Target, a RelE/StbE family mRNA interferase toxin of a type II toxin-antitoxin system from the Parcubacteria group: MLYRSSRFRRQWKRLSVRIRDEATARLEMLVRSEYDPLLNNHALSGKYAEYRSINVTNDFRIAYRRVPDGFYLIAVGTHSELYK

Starting design, a 94-residue minibinder: MIKMSPEERAIMDRFAKKIKEAVKAGDDGEEFFLFLQRIFAAKPNGFDERVPRLYEKLIKVLEKSKMPDAAHNKKRVEKMLAEHKAAKAARAAA

Predicted structure:
């Protein structure tokens, strides 16, 4: 099951339609196969060590963490927006 | 009629409840997102004829939706339904 933070919800609304379509496809992929190579799923480091990142496009990412029954989506945006 | 397992029923009821809450809140985006998740949860059961009906219901939700991108999302969901039907036909033919 996918859960969304308030930050994720705000960032989602600001995405273009194209990026939202791509993000939706990546989220279906995440639910079906968390480590599908097309997601480029990797752990984050430092103060973000509890989070993982998947690619939406070249520039756009989704940050999330695991929860017992699914994934908690923390943020979506460009690489620079997410890891400031 | 295809019977739901108790587990399938519980999942579908949970999504139905959350969708009703989103509708009462006027949150068309949450309604759409939850409905997509409902469909994603139904798809692993391969033989569940409810998936085409779920897509059709979502298309009707989008027809009534006030979301700025509702028309785009409707076209996207129509494509998803067509792809689902094609995949099912290919499995039956193999």
């Amino acid at each position: 099951m996918l859960y969304r933070s308030s930050r994720f919800r705000r960032q989602w609304k600001r995405l273009s339609v194209r990026i939202r379509d791509e993000a939706t496809a990546r989220l279906e992929m995440l639910v079906r196969s968390e480590y599908d190579p097309l997601l480029n799923n990797h752990a984050l480091s430092g103060k973000y060590a509890e989070y993982r990142s998947i690619n939406v496009t070249n520039d756009f990412r989704i940050a999330y963490r695991r929860v017992p029954d699914g994934f908690y989506l923390i943020a979506v945006g460009t690489h620079s927006e997410l890891y400031k | 009629m295809i019977k739901m397992s108790p587990e399938e029923r519980a999942i579908m009821d949970r999504f139905a409840k959350k969708i009703k809450e989103a509708v009462k809140a006027g949150d068309d985006g949450e309604e759409f997102f939850l409905f997509l998740q409902r469909i994603f949860a139904a798809k692993p059961n391969g033989f569940d004829e409810r998936v085409p009906r779920l897509y059709e219901k979502l298309i009707k939700v989008l027809e009534k939706s006030k979301m700025p991108d509702a028309a785009h999302n409707k076209k996207r969901v129509e494509k998803m339904l067509a792809e689902h039907k094609a995949a099912k036909a290919a499995r039956a033919a193999a």

The site on the target combined a strand carrying M1, L2 and R4 with helical surfaces carrying R9 and the stretch from V17 to R32. Binder helix 1 lay against target M1. Binder helix 2 covered target L2 and L27, flanked by salt bridges to target R4 and R9 at one end and E28 at the other. Binder helix 4 met target V17 and D21.

All structures and outcomes here were computed rather than measured, so every statement about binding is a prediction. Each candidate was compared with its parent, the best design at that point.

## Candidate 1: K43Q

Binder K43, in helix 2, formed a salt bridge with target E28. With K43Q, engagement with the target was predicted to be impaired, and the parent was kept. The candidate could not be placed reliably on the target. Glutamine is polar but neutral, so losing the charge pair was the likely cost.

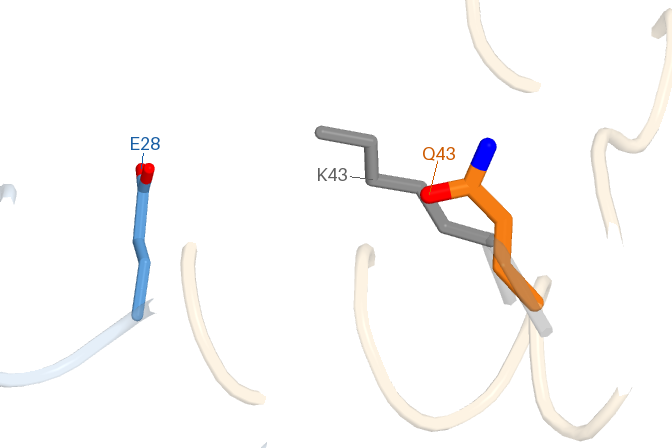
K43Q beside target E28, with the old side chain in gray, the new one in orange and target residues in blue. Dashes in these pictures mark polar contacts in a single prediction; the text follows the consensus of the predictions, so the two can differ.

## Candidate 2: F15Y

Binder F15, in helix 1, rested against target M1. Given F15Y, the binder was expected to bind better, and this candidate became the parent. Tyrosine kept the M1 contact and added a hydrogen bond to the target L2 backbone, probably the source of the gain. Elsewhere, binder F33 reached target W12 and binder F40 reached target T24. Binder D27 lost its salt bridge to target R9, and binder Q37 its own hydrogen bond to the L2 backbone.

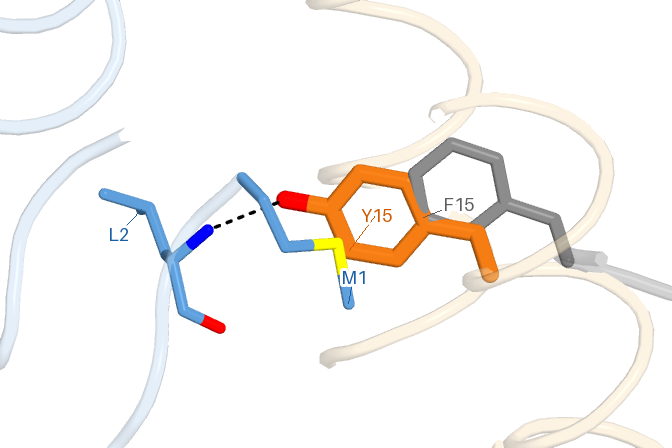
F15Y with target M1 and L2.

## Candidate 3: R14V

Binder R14, in helix 1, touched target M1 and formed a salt bridge with target D69. Following R14V, modelled binding was far weaker, and the mutation was dropped. No dependable pose emerged. Valine lacks the reach and charge of arginine and is less suited to a helix, any of which may have mattered.

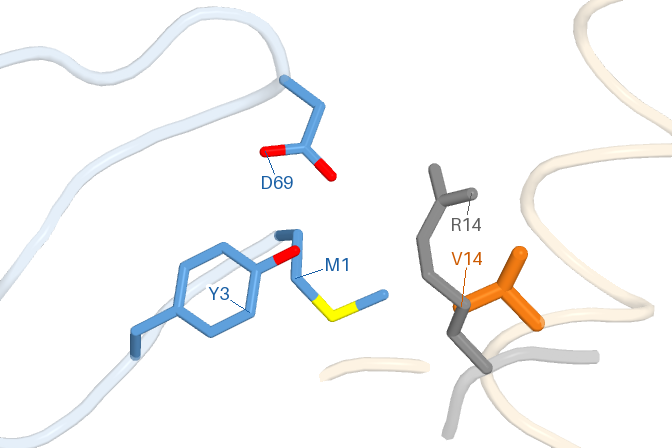
R14V with target M1, Y3 and D69.

## Candidate 4: Q37M

Binder Q37, in helix 2, lay against target L2. For Q37M, predicted affinity improved over the parent, and the mutation was carried forward. Methionine contacted target L27 as well as L2. A flexible nonpolar chain probably suited these leucines better than an amide that no longer bonded to the target backbone.

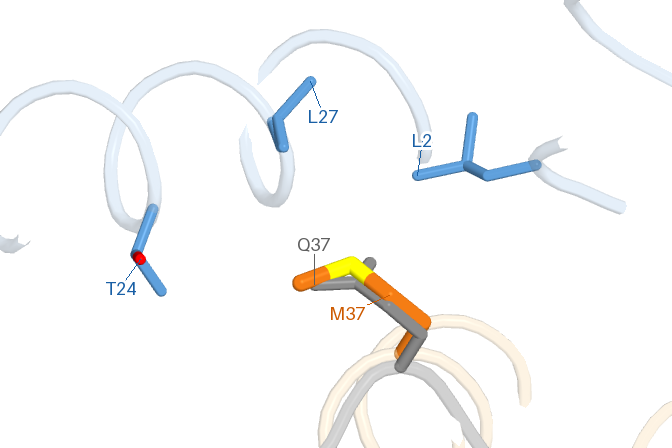
Q37M with target L2, T24 and L27.

## Candidate 5: P44K

Binder P44, late in helix 2, touched target R32. With P44K, engagement was predicted to be enhanced, and this candidate became the parent. Lysine lay against target V31 instead and showed no salt bridge. The gain may have come from packing by its hydrocarbon stem, or from freeing the backbone of proline's constraint.

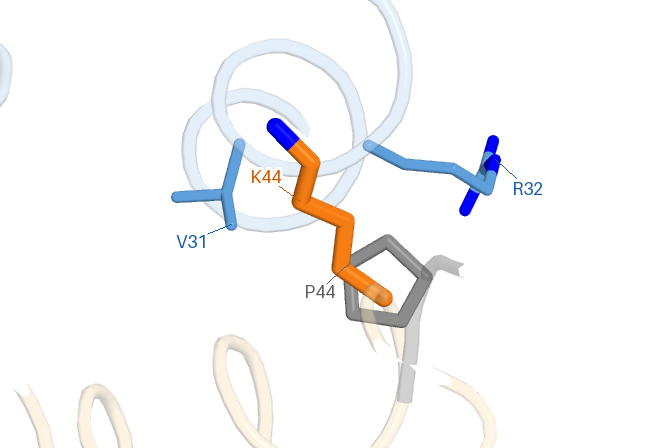
P44K with target V31 and R32.

## Candidate 6: F33R

Binder F33, in helix 2, sat among target R4, W12 and L27. Given F33R, the binder was expected to bind far worse, so the parent stood. The model found no trustworthy arrangement for the complex. Arginine would have put a positive charge into a largely nonpolar patch beside target R4, a plausible mismatch.

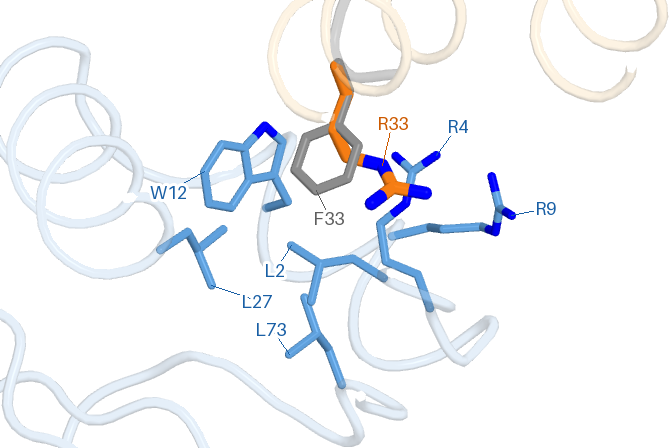
F33R laid onto the parent's pose, with target L2, R4, R9, W12, L27 and L73.

## Candidate 7: F40N

Binder F40, in helix 2, covered target T24 and E28. Following F40N, computed binding was far less tight, and the mutation was discarded. Asparagine touched only E28 and the pose shifted, separating binder K43 from target E28 and binder K44 from target V31. The broad ring probably seated this end of the helix in a way a small amide could not.

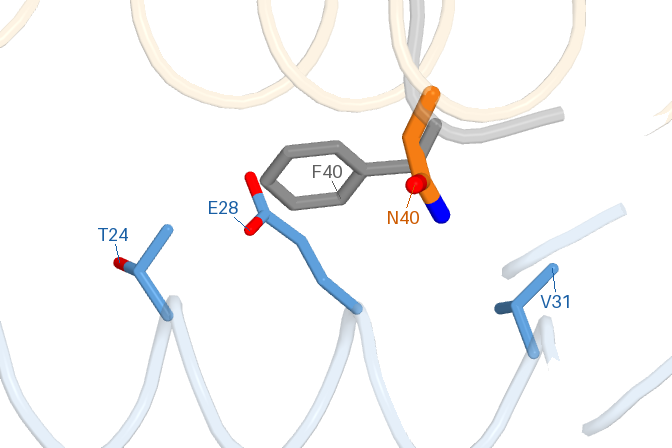
F40N with target T24, E28 and V31.

## Candidate 8: E30Y

Binder E30, early in helix 2, formed salt bridges with target R4 and R9. For E30Y, predicted affinity fell far below that of the parent, which was kept. Tyrosine merely leaned on R4. Binder D27 regained its bridge to target R9, while binder R14 lost contact with target M1. A neutral ring apparently could not replace a carboxylate facing these arginines.

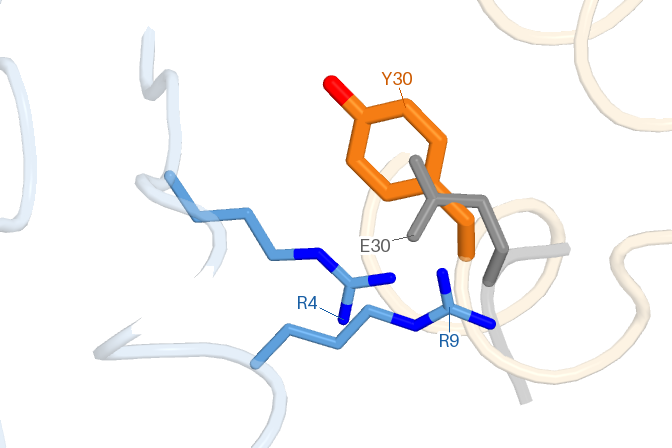
E30Y with target R4 and R9.

## Candidate 9: Y15I

Binder Y15 touched target M1 and hydrogen-bonded to the target L2 backbone. With Y15I, engagement was predicted to be severely impaired, and tyrosine stayed. Isoleucine still met M1 but made no hydrogen bond. Binder R14 also came off target M1, and binder M37 off target L27, suggesting that the ring and its hydroxyl helped position the surrounding interface.

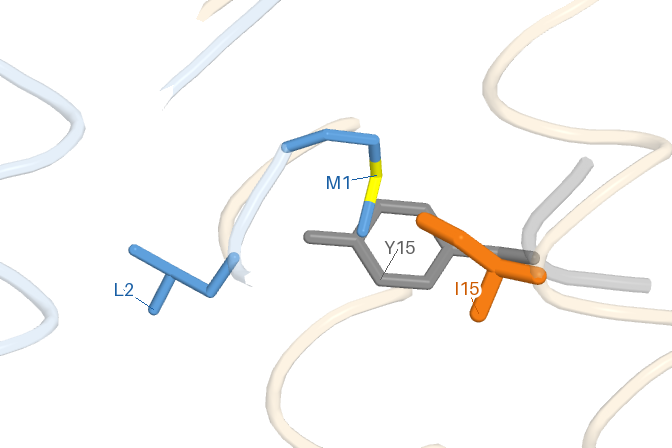
Y15I with target M1 and L2.

## Candidate 10: F33A

The ring of binder F33 contacted target R4, W12 and L27. Given F33A, the binder was expected to bind far worse, and the parent was unchanged. The pose was too uncertain to assign contacts. Alanine introduces no charge, so removing the ring's packing surface seemed enough to cause a large loss.

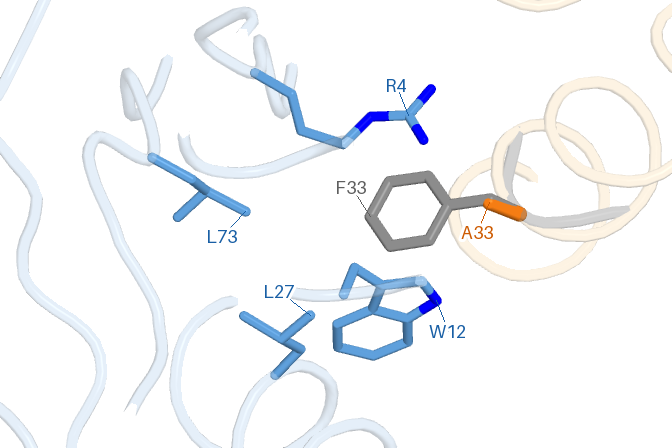
F33A laid onto the parent's pose, with target R4, W12, L27 and L73.

## Candidate 11: R76H

Binder R76, in helix 4, lay against target D21, forming a salt bridge with its side chain and a hydrogen bond to its backbone. Following R76H, modelled binding was about as tight as before, and the parent was kept. Histidine hydrogen-bonded to D21 and touched it and target T24, while binder R14 gained packing against target D69. These contacts may have offset the lost salt bridge.

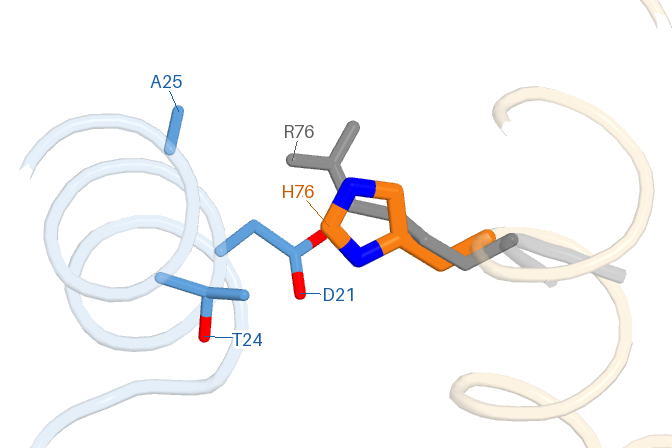
R76H with target D21, T24 and A25.

## Candidate 12: G29E

Binder G29, early in helix 2, had no consistent contact with the target. For G29E, predicted affinity improved, and this candidate became the parent. Glutamate formed salt bridges with target R4 and R9, and binder D27 bridged to R9 again, although binder F33 lost contact with target W12. Extra negative charge beside binder E30 probably complemented this basic patch more fully.

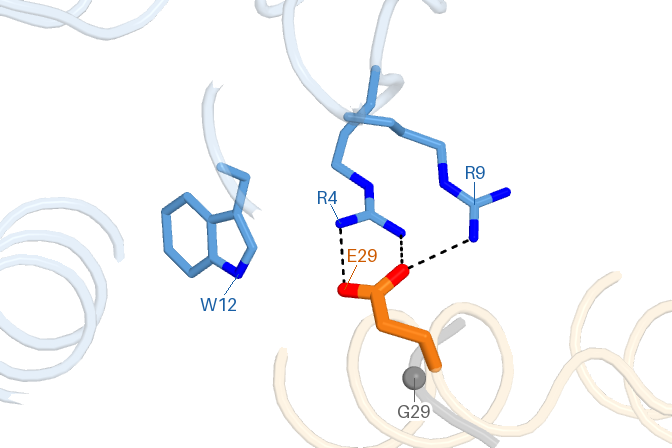
G29E with target R4, R9 and W12.

## Candidate 13: H72V

Binder H72, in helix 4, touched target V17 and D21 and hydrogen-bonded to the latter. With H72V, engagement was predicted to be impaired, and the mutation was dropped. Valine retained only the V17 contact. This position apparently benefited from a side chain that could both pack and offer the aspartate a polar partner.

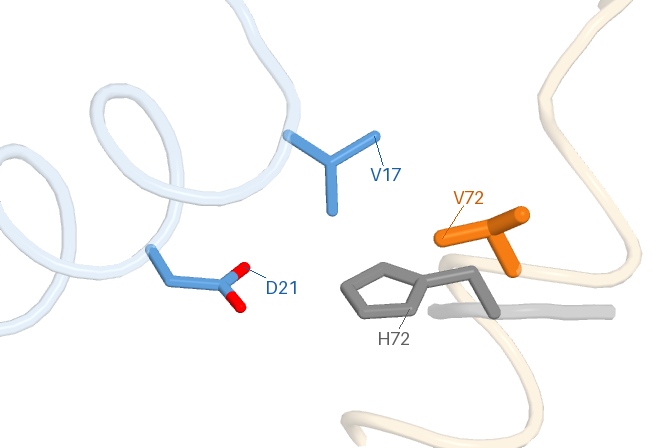
H72V with target V17 and D21.

## Candidate 14: F33R

In the parent carrying G29E, binder F33 rested on target L2 and R4. Given F33R in this background, the binder was expected to bind far worse, and phenylalanine stayed. Again no reliable pose was obtained. The added acid nearby evidently did not make a positive charge an acceptable substitute for the ring.

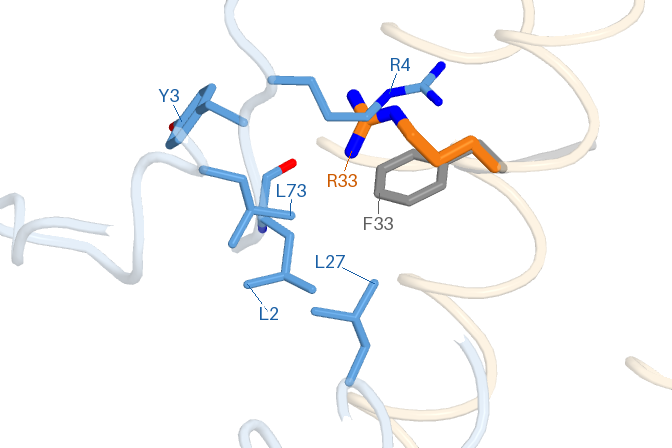
F33R laid onto the parent's pose, with target L2, Y3, R4, L27 and L73.

## Candidate 15: R76F

Binder R76 still engaged target D21 through packing, a salt bridge and a backbone hydrogen bond. Following R76F, computed binding was about as tight as the parent's, and the mutation was not adopted. Phenylalanine lay across target D21 and T24 without polar bonds. As with histidine, broader packing may have compensated, so the charge appeared dispensable.

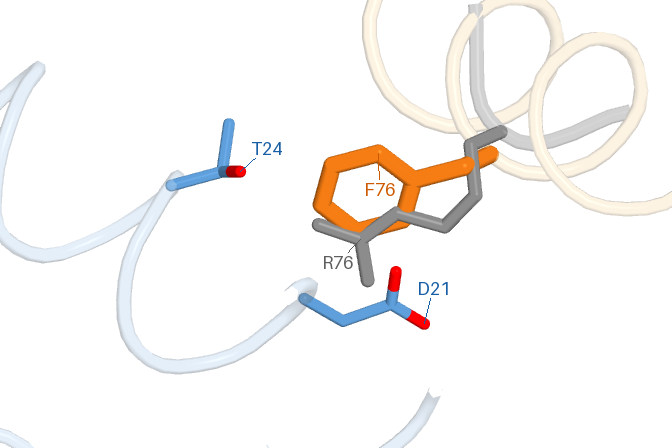
R76F with target D21 and T24.

## Candidate 16: F33S

Binder F33 contacted target L2 and R4. For F33S, predicted affinity diminished versus the parent, which was retained. Serine only grazed R4. Binder E29 lost its salt bridges to target R4 and R9, and binder M37 left target L27, so the ring's bulk probably supported its neighbours too. The contacts did not explain why serine cost less than alanine, which had been tried in a different parent.

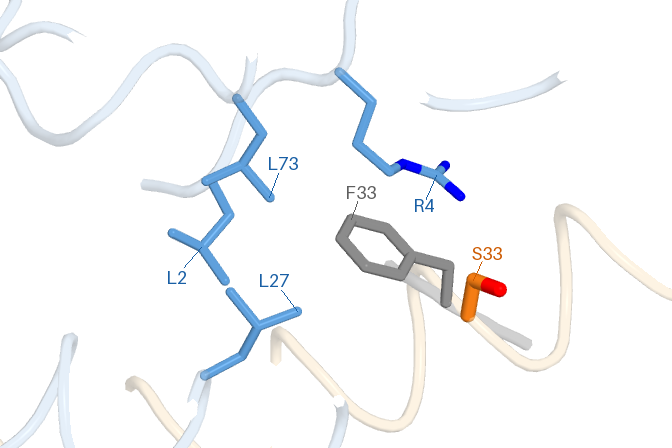
F33S with target L2, R4, L27 and L73.

## Candidate 17: E29Q

Binder E29 formed salt bridges with target R4 and R9. With E29Q, engagement was predicted to be impaired, and the parent stood. Glutamine made no lasting target contact, and binder D27 lost its bridge to target R9, although binder F33 regained target W12. Since glutamine is close to glutamate in size, the result pointed to charge as the useful property.

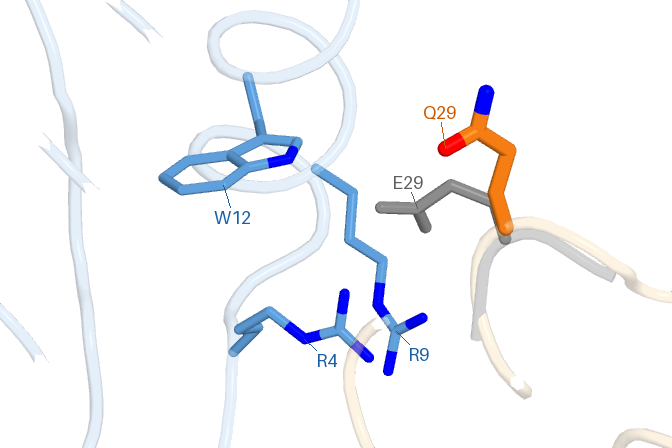
E29Q with target R4, R9 and W12.

## The best design and what the predictions favored

Candidate 12, carrying F15Y, G29E, Q37M and P44K, was the best overall. It ranked far above the start in predicted binding, with a confidently modelled interface.

Final sequence: MIKMSPEERAIMDRYAKKIKEAVKAGDDEEEFFLFLMRIFAAKKNGFDERVPRLYEKLIKVLEKSKMPDAAHNKKRVEKMLAEHKAAKAARAAA

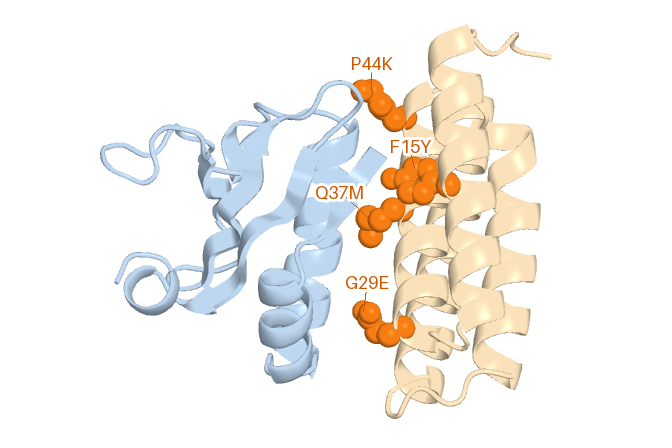
The whole final complex, with the target in pale blue, the binder in pale orange and side chains that differ from the start as orange spheres.

The predictions favored a binder whose helix 2 had a nonpolar middle and charged ends. In the middle, aromatic F33 covered target L2 and R4, flexible M37 met target L2 and L27, and aromatic F40 covered target T24 and E28. At one end, acidic binder E29 and E30 faced target R4 and R9. At the other, basic binder K43 paired with target E28, and binder K44 was preferred to proline near target V31.

On helix 1, they favored a long basic residue at binder position 14 for target D69, and tyrosine at 15 to cover target M1 while bonding to the L2 backbone. On helix 4, binder position 72 did better with histidine, able to hydrogen-bond to target D21, whereas 76 accepted arginine, histidine or phenylalanine about equally.

The binder changes to avoid, by these predictions, were removing the charge at 14, 29, 30 or 43, replacing the rings at 15, 33, 40 or 72 with smaller side chains, and putting a positive charge at 33.